# A minibinder for a DUF306 domain

A site made of β-strands and loops, with methionine and leucine set among lysines and histidines, poses a mixed chemical problem: a binder must cover nonpolar surface while accommodating charges and backbone polar groups. Here the site belonged to a DUF306 domain-containing protein from Betaproteobacteria, and the binder had 92 residues. All structures and binding effects came from computation, not measurement.

Target: MKTLIPTLMTAIILTACTSPAEKPQQSEPVTSSEKPSGPRQASTSALAAKWFVVSFDKFTEKDLAGRTAFLDLTKMPKAHGKMGCNHLMLQAKEVGSGKIDFGPIATSMMLCEDMKLEEAFLNMRSVWNYRFDGDDLILEQNGKTMRLRREP

Starting binder: MSRYTPAEALMELFNMSLEEARNFEPGVLPEEDAEWAKEVLTEDDPDYLPEDGSFPIQFEYPDDDDDDDGNTVRFEISYDDEDRTYYIRRLP

Each design mutated the parent, the best binder up to that point. Mutations came in groups, so explanations are inferences.

## The binder's second and third strands

If the binder underwent Pro26 to Gly, Tyr48 to Arg, Glu60 to Tyr and Arg74 to His, its complex was predicted to form more readily. Glu60 had only grazed the target's Ile105 and Leu122, whereas Tyr60 rested against Leu122, plausibly because a ring suits leucine better than a carboxylate does. His74 kept the contact with target Met109, and positions 26 and 48 made no steady contact. This design became the parent.

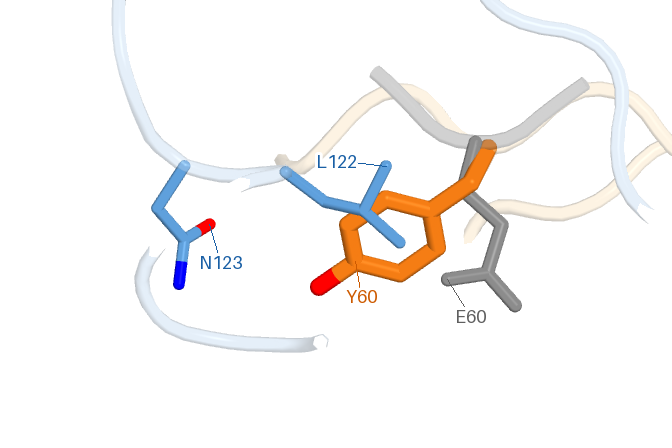
Glu60 to Tyr near target Leu122 and Asn123, with the old side chain gray, the new one orange and target residues blue. Each close-up shows one of several predicted models, with close polar atoms joined by dashes; a bond that most other predictions lack is treated as absent in the text.

With that parent as baseline, Glu25 to Val, Gln58 to Glu, Asn71 to Asp and His74 to Arg sharply lowered predicted affinity. Glu58 kept the backbone pairing with target Thr107 but lost Gln58's additional hydrogen bond to it. Arg74 still met target Met109, and the other positions lay off the interface. These small differences hardly explained the drop.

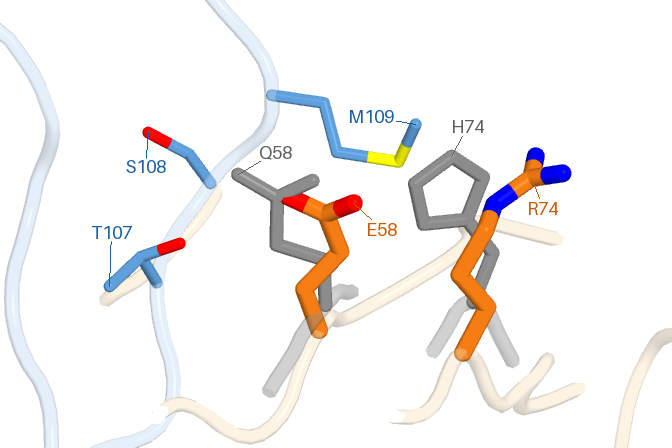
Gln58 to Glu and His74 to Arg beside target Thr107, Ser108 and Met109.

## The third helix and the following loop

The variant with Arg3 to Leu, Val40 to Leu, Leu41 to Gln and Ile57 to Met was judged worse than the parent in predicted binding. Leu41 had nestled among the target's His87, Leu88, Met89 and Thr107, and polar Gln41 held none of them. The binder shifted, and new contacts from Leu40 to target His87 and from Met57 to target Met89 and Ala106 through Ser108 apparently did not compensate.

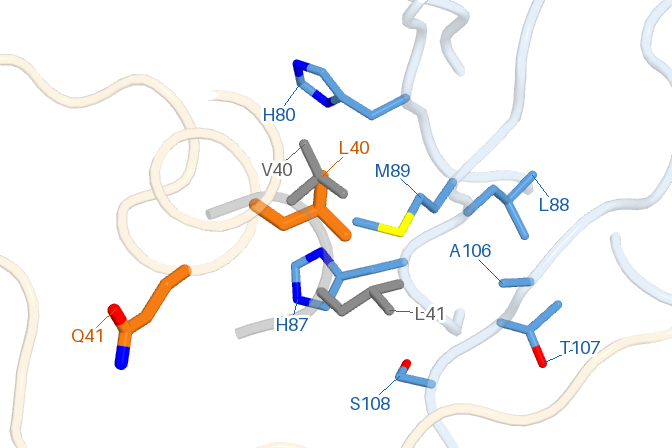
Val40 to Leu and Leu41 to Gln near target His80, His87, Leu88, Met89 and Thr107.

Ser2 to Pro, Glu39 to Asp, Leu41 to Arg and Phe59 to Trp gave a binder predicted to bind far more weakly. Asp39 gained a salt bridge to target Lys75, but Arg41 lost the leucine's contacts, and Trp59 gave up target Ala106 as the pose moved. A charged side chain probably fitted poorly in Leu41's largely nonpolar seat.

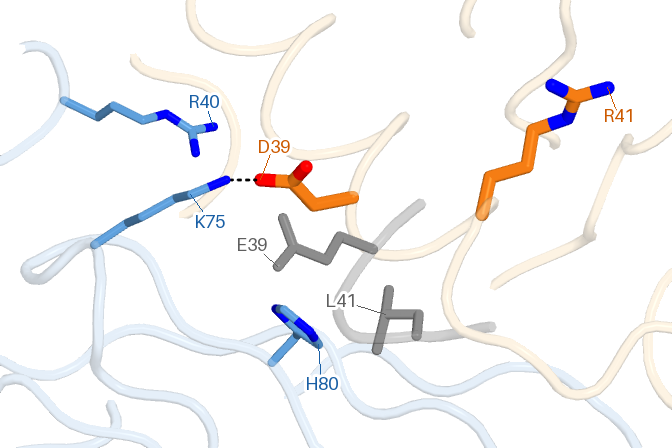
Leu41 to Arg and Glu39 to Asp with target Arg40, Lys75 and His80, the old binder overlaid on the new pose.

The binder was altered by Ala9 to Ile, Glu43 to Val, Asp44 to Glu and Gln58 to Asn, and its modelled grip loosened greatly. Asn58 lost the extra hydrogen bond to target Thr107 and the pose shifted. However, Ile9 still touched target Pro104 and Glu44 still bridged to target Lys82, so the contacts left much unexplained.

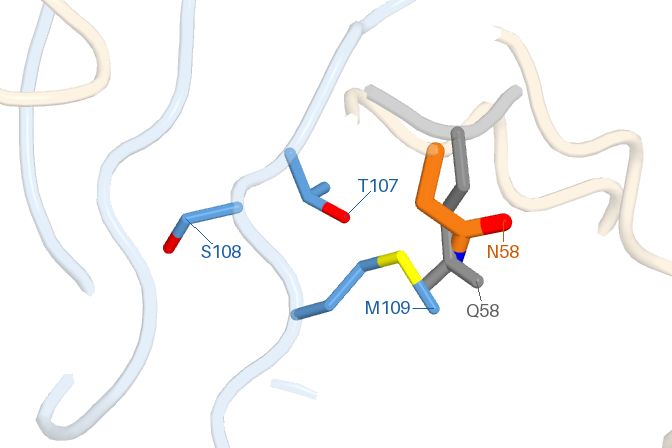
Gln58 to Asn by target Thr107, Ser108 and Met109, the old binder overlaid on the new pose.

## The first helix

Changing Ala9 to Gln, Leu13 to Phe, Tyr60 to Phe and Pro62 to Ala made the predicted hold much looser. Gln9 and Phe13 both lost target Pro104, although Phe13 retained Met89 and Leu90. Phe60 kept target Leu122, while Ala62 only brushed target Asn123, where proline had rested. Larger side chains may have displaced the first helix.

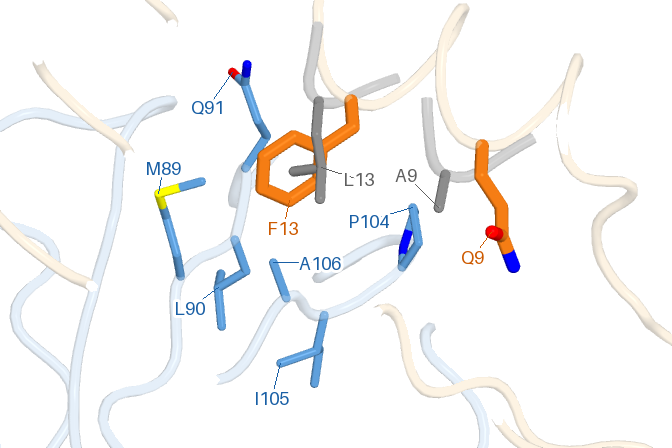
Leu13 to Phe and Ala9 to Gln near target Met89, Leu90, Gln91 and Pro104.

With Met1 to Gln, Ala9 to Ile, Phe14 to Tyr and Asp44 to Trp, the complex was expected to form far less readily. Tyr14 hydrogen-bonded to the backbone of target Met89 and reached further neighbours, but in the shifted pose the binder's Ile9 and Tyr4 both left target Pro104. Trp44, lacking a charge, gave up the salt bridge to target Lys82.

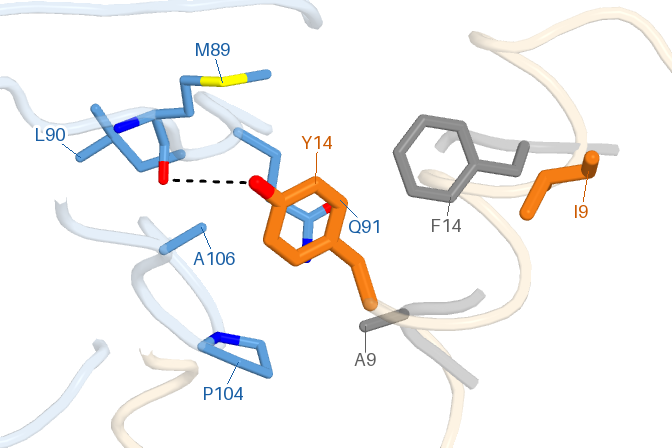
Phe14 to Tyr and Ala9 to Ile near target Met89, Gln91 and Pro104, the old binder overlaid on the new pose.

## Around target His87 and Thr107

Against the parent, Arg3 to Ala, Leu41 to Ser, Glu43 to Ser and Gln58 to Leu greatly reduced predicted affinity. Small, polar Ser41 merely skimmed target His87, and binder Leu13 slipped off target Met89. Leu58 lost the extra hydrogen bond to target Thr107 but kept the backbone pairing and the Met109 contact. The vacated Leu41 site was a likely contributor.

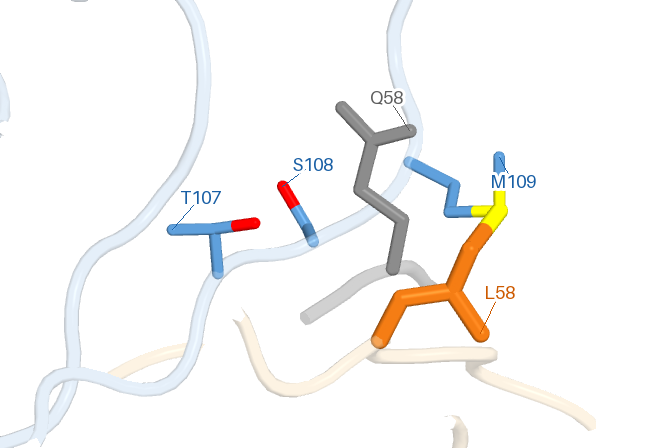
Gln58 to Leu beside target Thr107, Ser108 and Met109.

The variant carrying Phe14 to Tyr, Leu41 to Met, Glu43 to Asp and Phe59 to Pro was judged far worse in computed binding. Its placement was too uncertain to assign contacts. In the parent, Phe14 and Leu41 had touched target Met89, and Phe59 target Ala106. Proline lacks a backbone NH and could have disrupted the second strand.

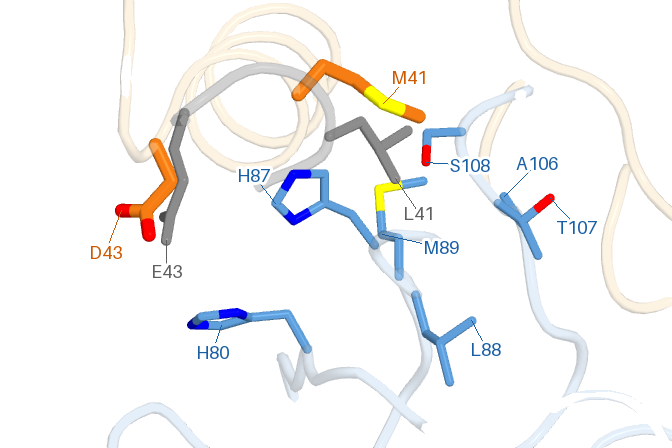
Leu41 to Met and Glu43 to Asp near target His80, His87 and Met89, the variant overlaid on the parent's pose.

## Around target Pro104 and Met89

A design with Ala9 to Met, Glu12 to Lys, Leu13 to Ser and Ala37 to His was predicted to bind much more weakly. Met9 left target Pro104, and Ser13 lost Met89, Leu90 and Pro104, though His37 still met Met89. Reversing the charge at position 12 removed the salt bridge to target Lys93. The first helix thus lost both nonpolar and electrostatic support.

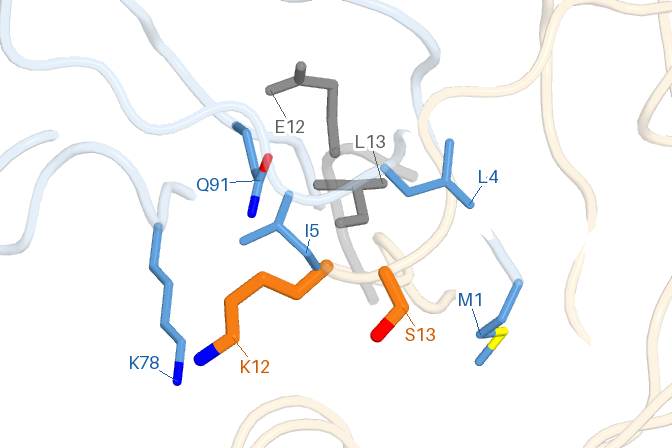
Leu13 to Ser and Glu12 to Lys with target Lys78 and Gln91, the old binder overlaid on the new pose.

Tyr4 to Asp, Glu32 to Ser, Asp44 to Glu and His74 to Leu loosened the modelled grip. Asp4 lost the ring's contacts with target Gly103 and Pro104, while Leu74 kept Met109. Glu44 lost the bridge to target Lys82, but it had kept it in an earlier design, so the shifted pose may have been responsible.

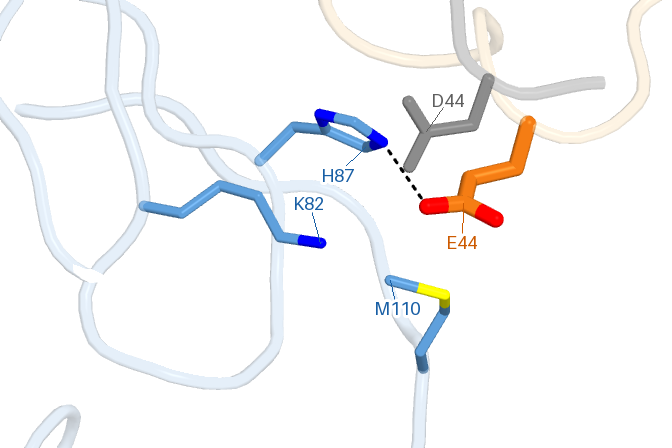
Asp44 to Glu near target Lys82, His87 and Met110.

The next mutations were Ser2 to Asn, Glu32 to Pro, Leu41 to Arg and Phe59 to Tyr, and the predicted hold was far looser. The binder took a different pose. Tyr59 still touched target Ala106, but Asn2, Pro32 and Arg41 made no steady contact. Arginine again did not replace leucine's packing, and proline may have strained the third helix.

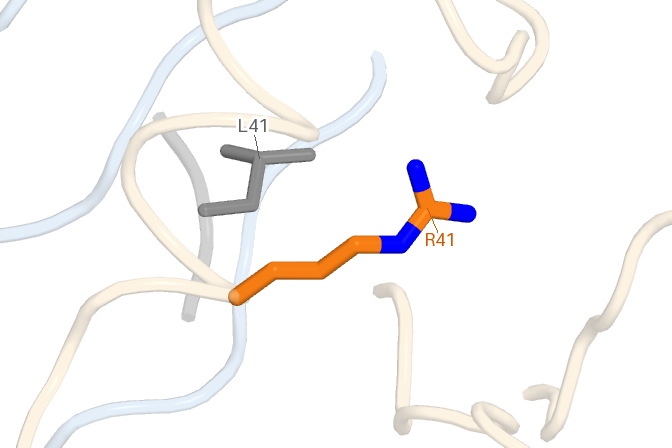
Leu41 to Arg, the old binder overlaid on the new pose, with no target residue near enough to draw.

Given Ala9 to Phe, Leu13 to Ala, Ala37 to Phe and Gln58 to Glu, the complex was predicted to form less readily. Phe9 and Ala13 both left target Pro104, and alanine seemed too short to reach Met89 or Leu90. Phe37 kept target Met89 and Glu58 kept its backbone pairing. Binder Phe14 picked up target Leu90, Gln91 and Ala106, perhaps partly filling the gap.

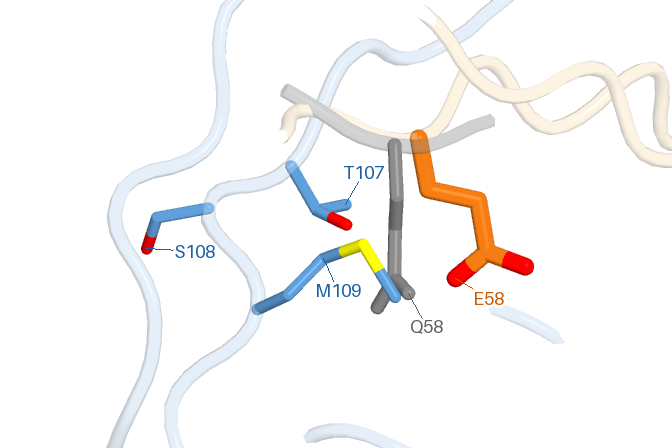
Gln58 to Glu alongside target Thr107, Ser108 and Met109.

## The target's strand from Ile105 to Thr107 and its surroundings

Relative to the parent, Leu41 to Met, Asp44 to Phe, Gln58 to Lys and Phe59 to Ala lowered predicted affinity. Met41 touched target Met89 and Ser108 but lost His87, Leu88 and Thr107, suggesting that leucine's branched shape mattered. Phe44 traded the bridge to target Lys82 for contact with Phe70. Lys58 retained the backbone pairing, while Ala59 only grazed target Ala106.

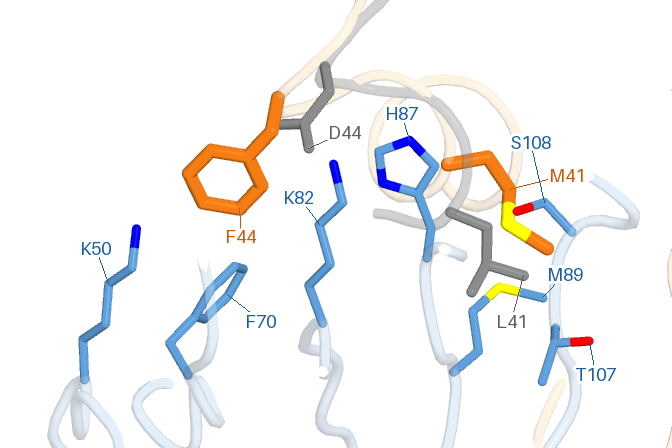
Leu41 to Met and Asp44 to Phe near target Phe70, Lys82, His87 and Met89, the old binder overlaid on the new pose.

The variant with Arg3 to Tyr, Tyr4 to Met, Glu12 to Leu and Leu13 to Ala was judged worse in modelled binding. Positions 4, 12 and 13 all lost their contacts, leaving target Pro104 and removing Glu12's bridge to Lys93. A new hydrogen bond from binder Asn15 to target Lys93 apparently could not replace them.

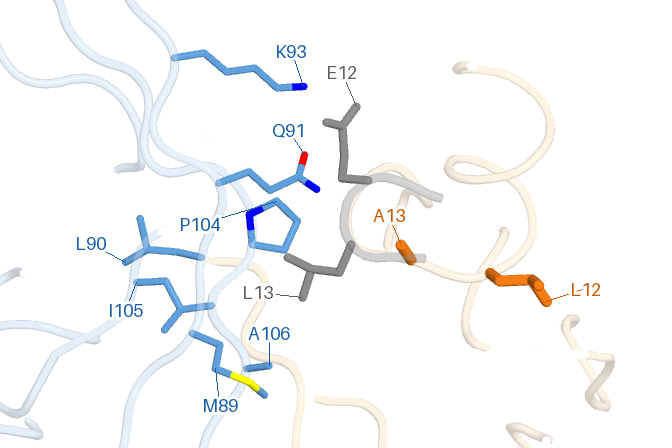
Leu13 to Ala and Glu12 to Leu near target Met89, Lys93 and Pro104.

Glu43 to Met, Gln58 to Leu, Phe59 to Met and Asp66 to Pro gave a binder predicted to bind more strongly than the parent. Met43 lay against target His87, which glutamate had only brushed, perhaps offering the ring a better nonpolar surface. Leu58 kept target Thr107's backbone and Met109, showing that glutamine's extra hydrogen bond was dispensable here. Met59 made only glancing contact and Pro66 no steady one. Elsewhere, binder Tyr4 gained a hydrogen bond to target Asp101, and Leu13 reached target Ile105. These mutations were kept.

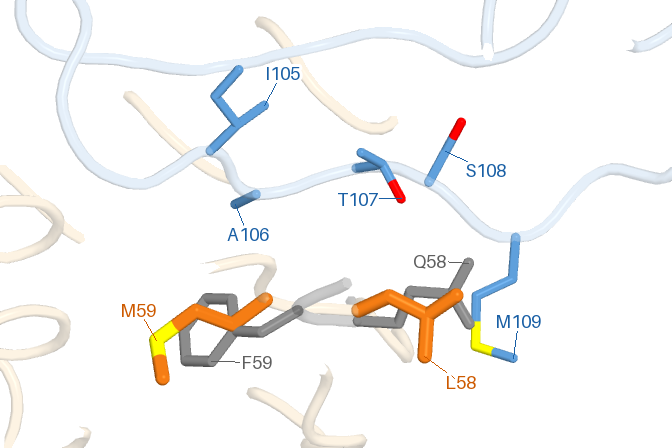
Gln58 to Leu and Phe59 to Met along target Ile105 through Met109.

## What the target favored

That last design, which also carried the first design's mutations, was the best overall. It had a confidently modelled interface and far better predicted binding than the starting binder.

Final binder: MSRYTPAEALMELFNMSLEEARNFEGGVLPEEDAEWAKEVLTMDDPDRLPEDGSFPILMYYPDDDPDDDGNTVHFEISYDDEDRTYYIRRLP

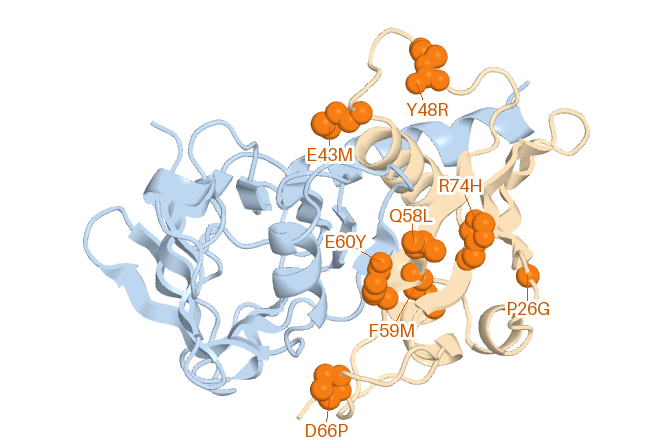
The final complex, with the target pale blue, the binder pale orange and side chains that differ from the start as orange spheres.

The predictions favored nonpolar cover for target Met89 from the binder's Leu13, Phe14, Trp36, Ala37, Val40 and Leu41, and for target Pro104 from Tyr4, a small Ala9 and Leu13. They favored acidic Glu12, Glu32 and Asp44 opposite target Lys93, Lys78 and Lys82. Along the second strand, binder positions 58 and 60 paired with the backbone of target Thr107 and Ile105. Position 58 could be glutamine or leucine, while Tyr60 against target Leu122 and Met43 against target His87 each accompanied an improvement.

The predictions argued against enlarging Ala9, replacing Leu13 or Leu41, especially with short or polar side chains, and removing the charge at 12 or 44. New contacts gained by shifting the whole binder did not make up for those losses. No mutation was tested alone, so these preferences remained inferences from groups.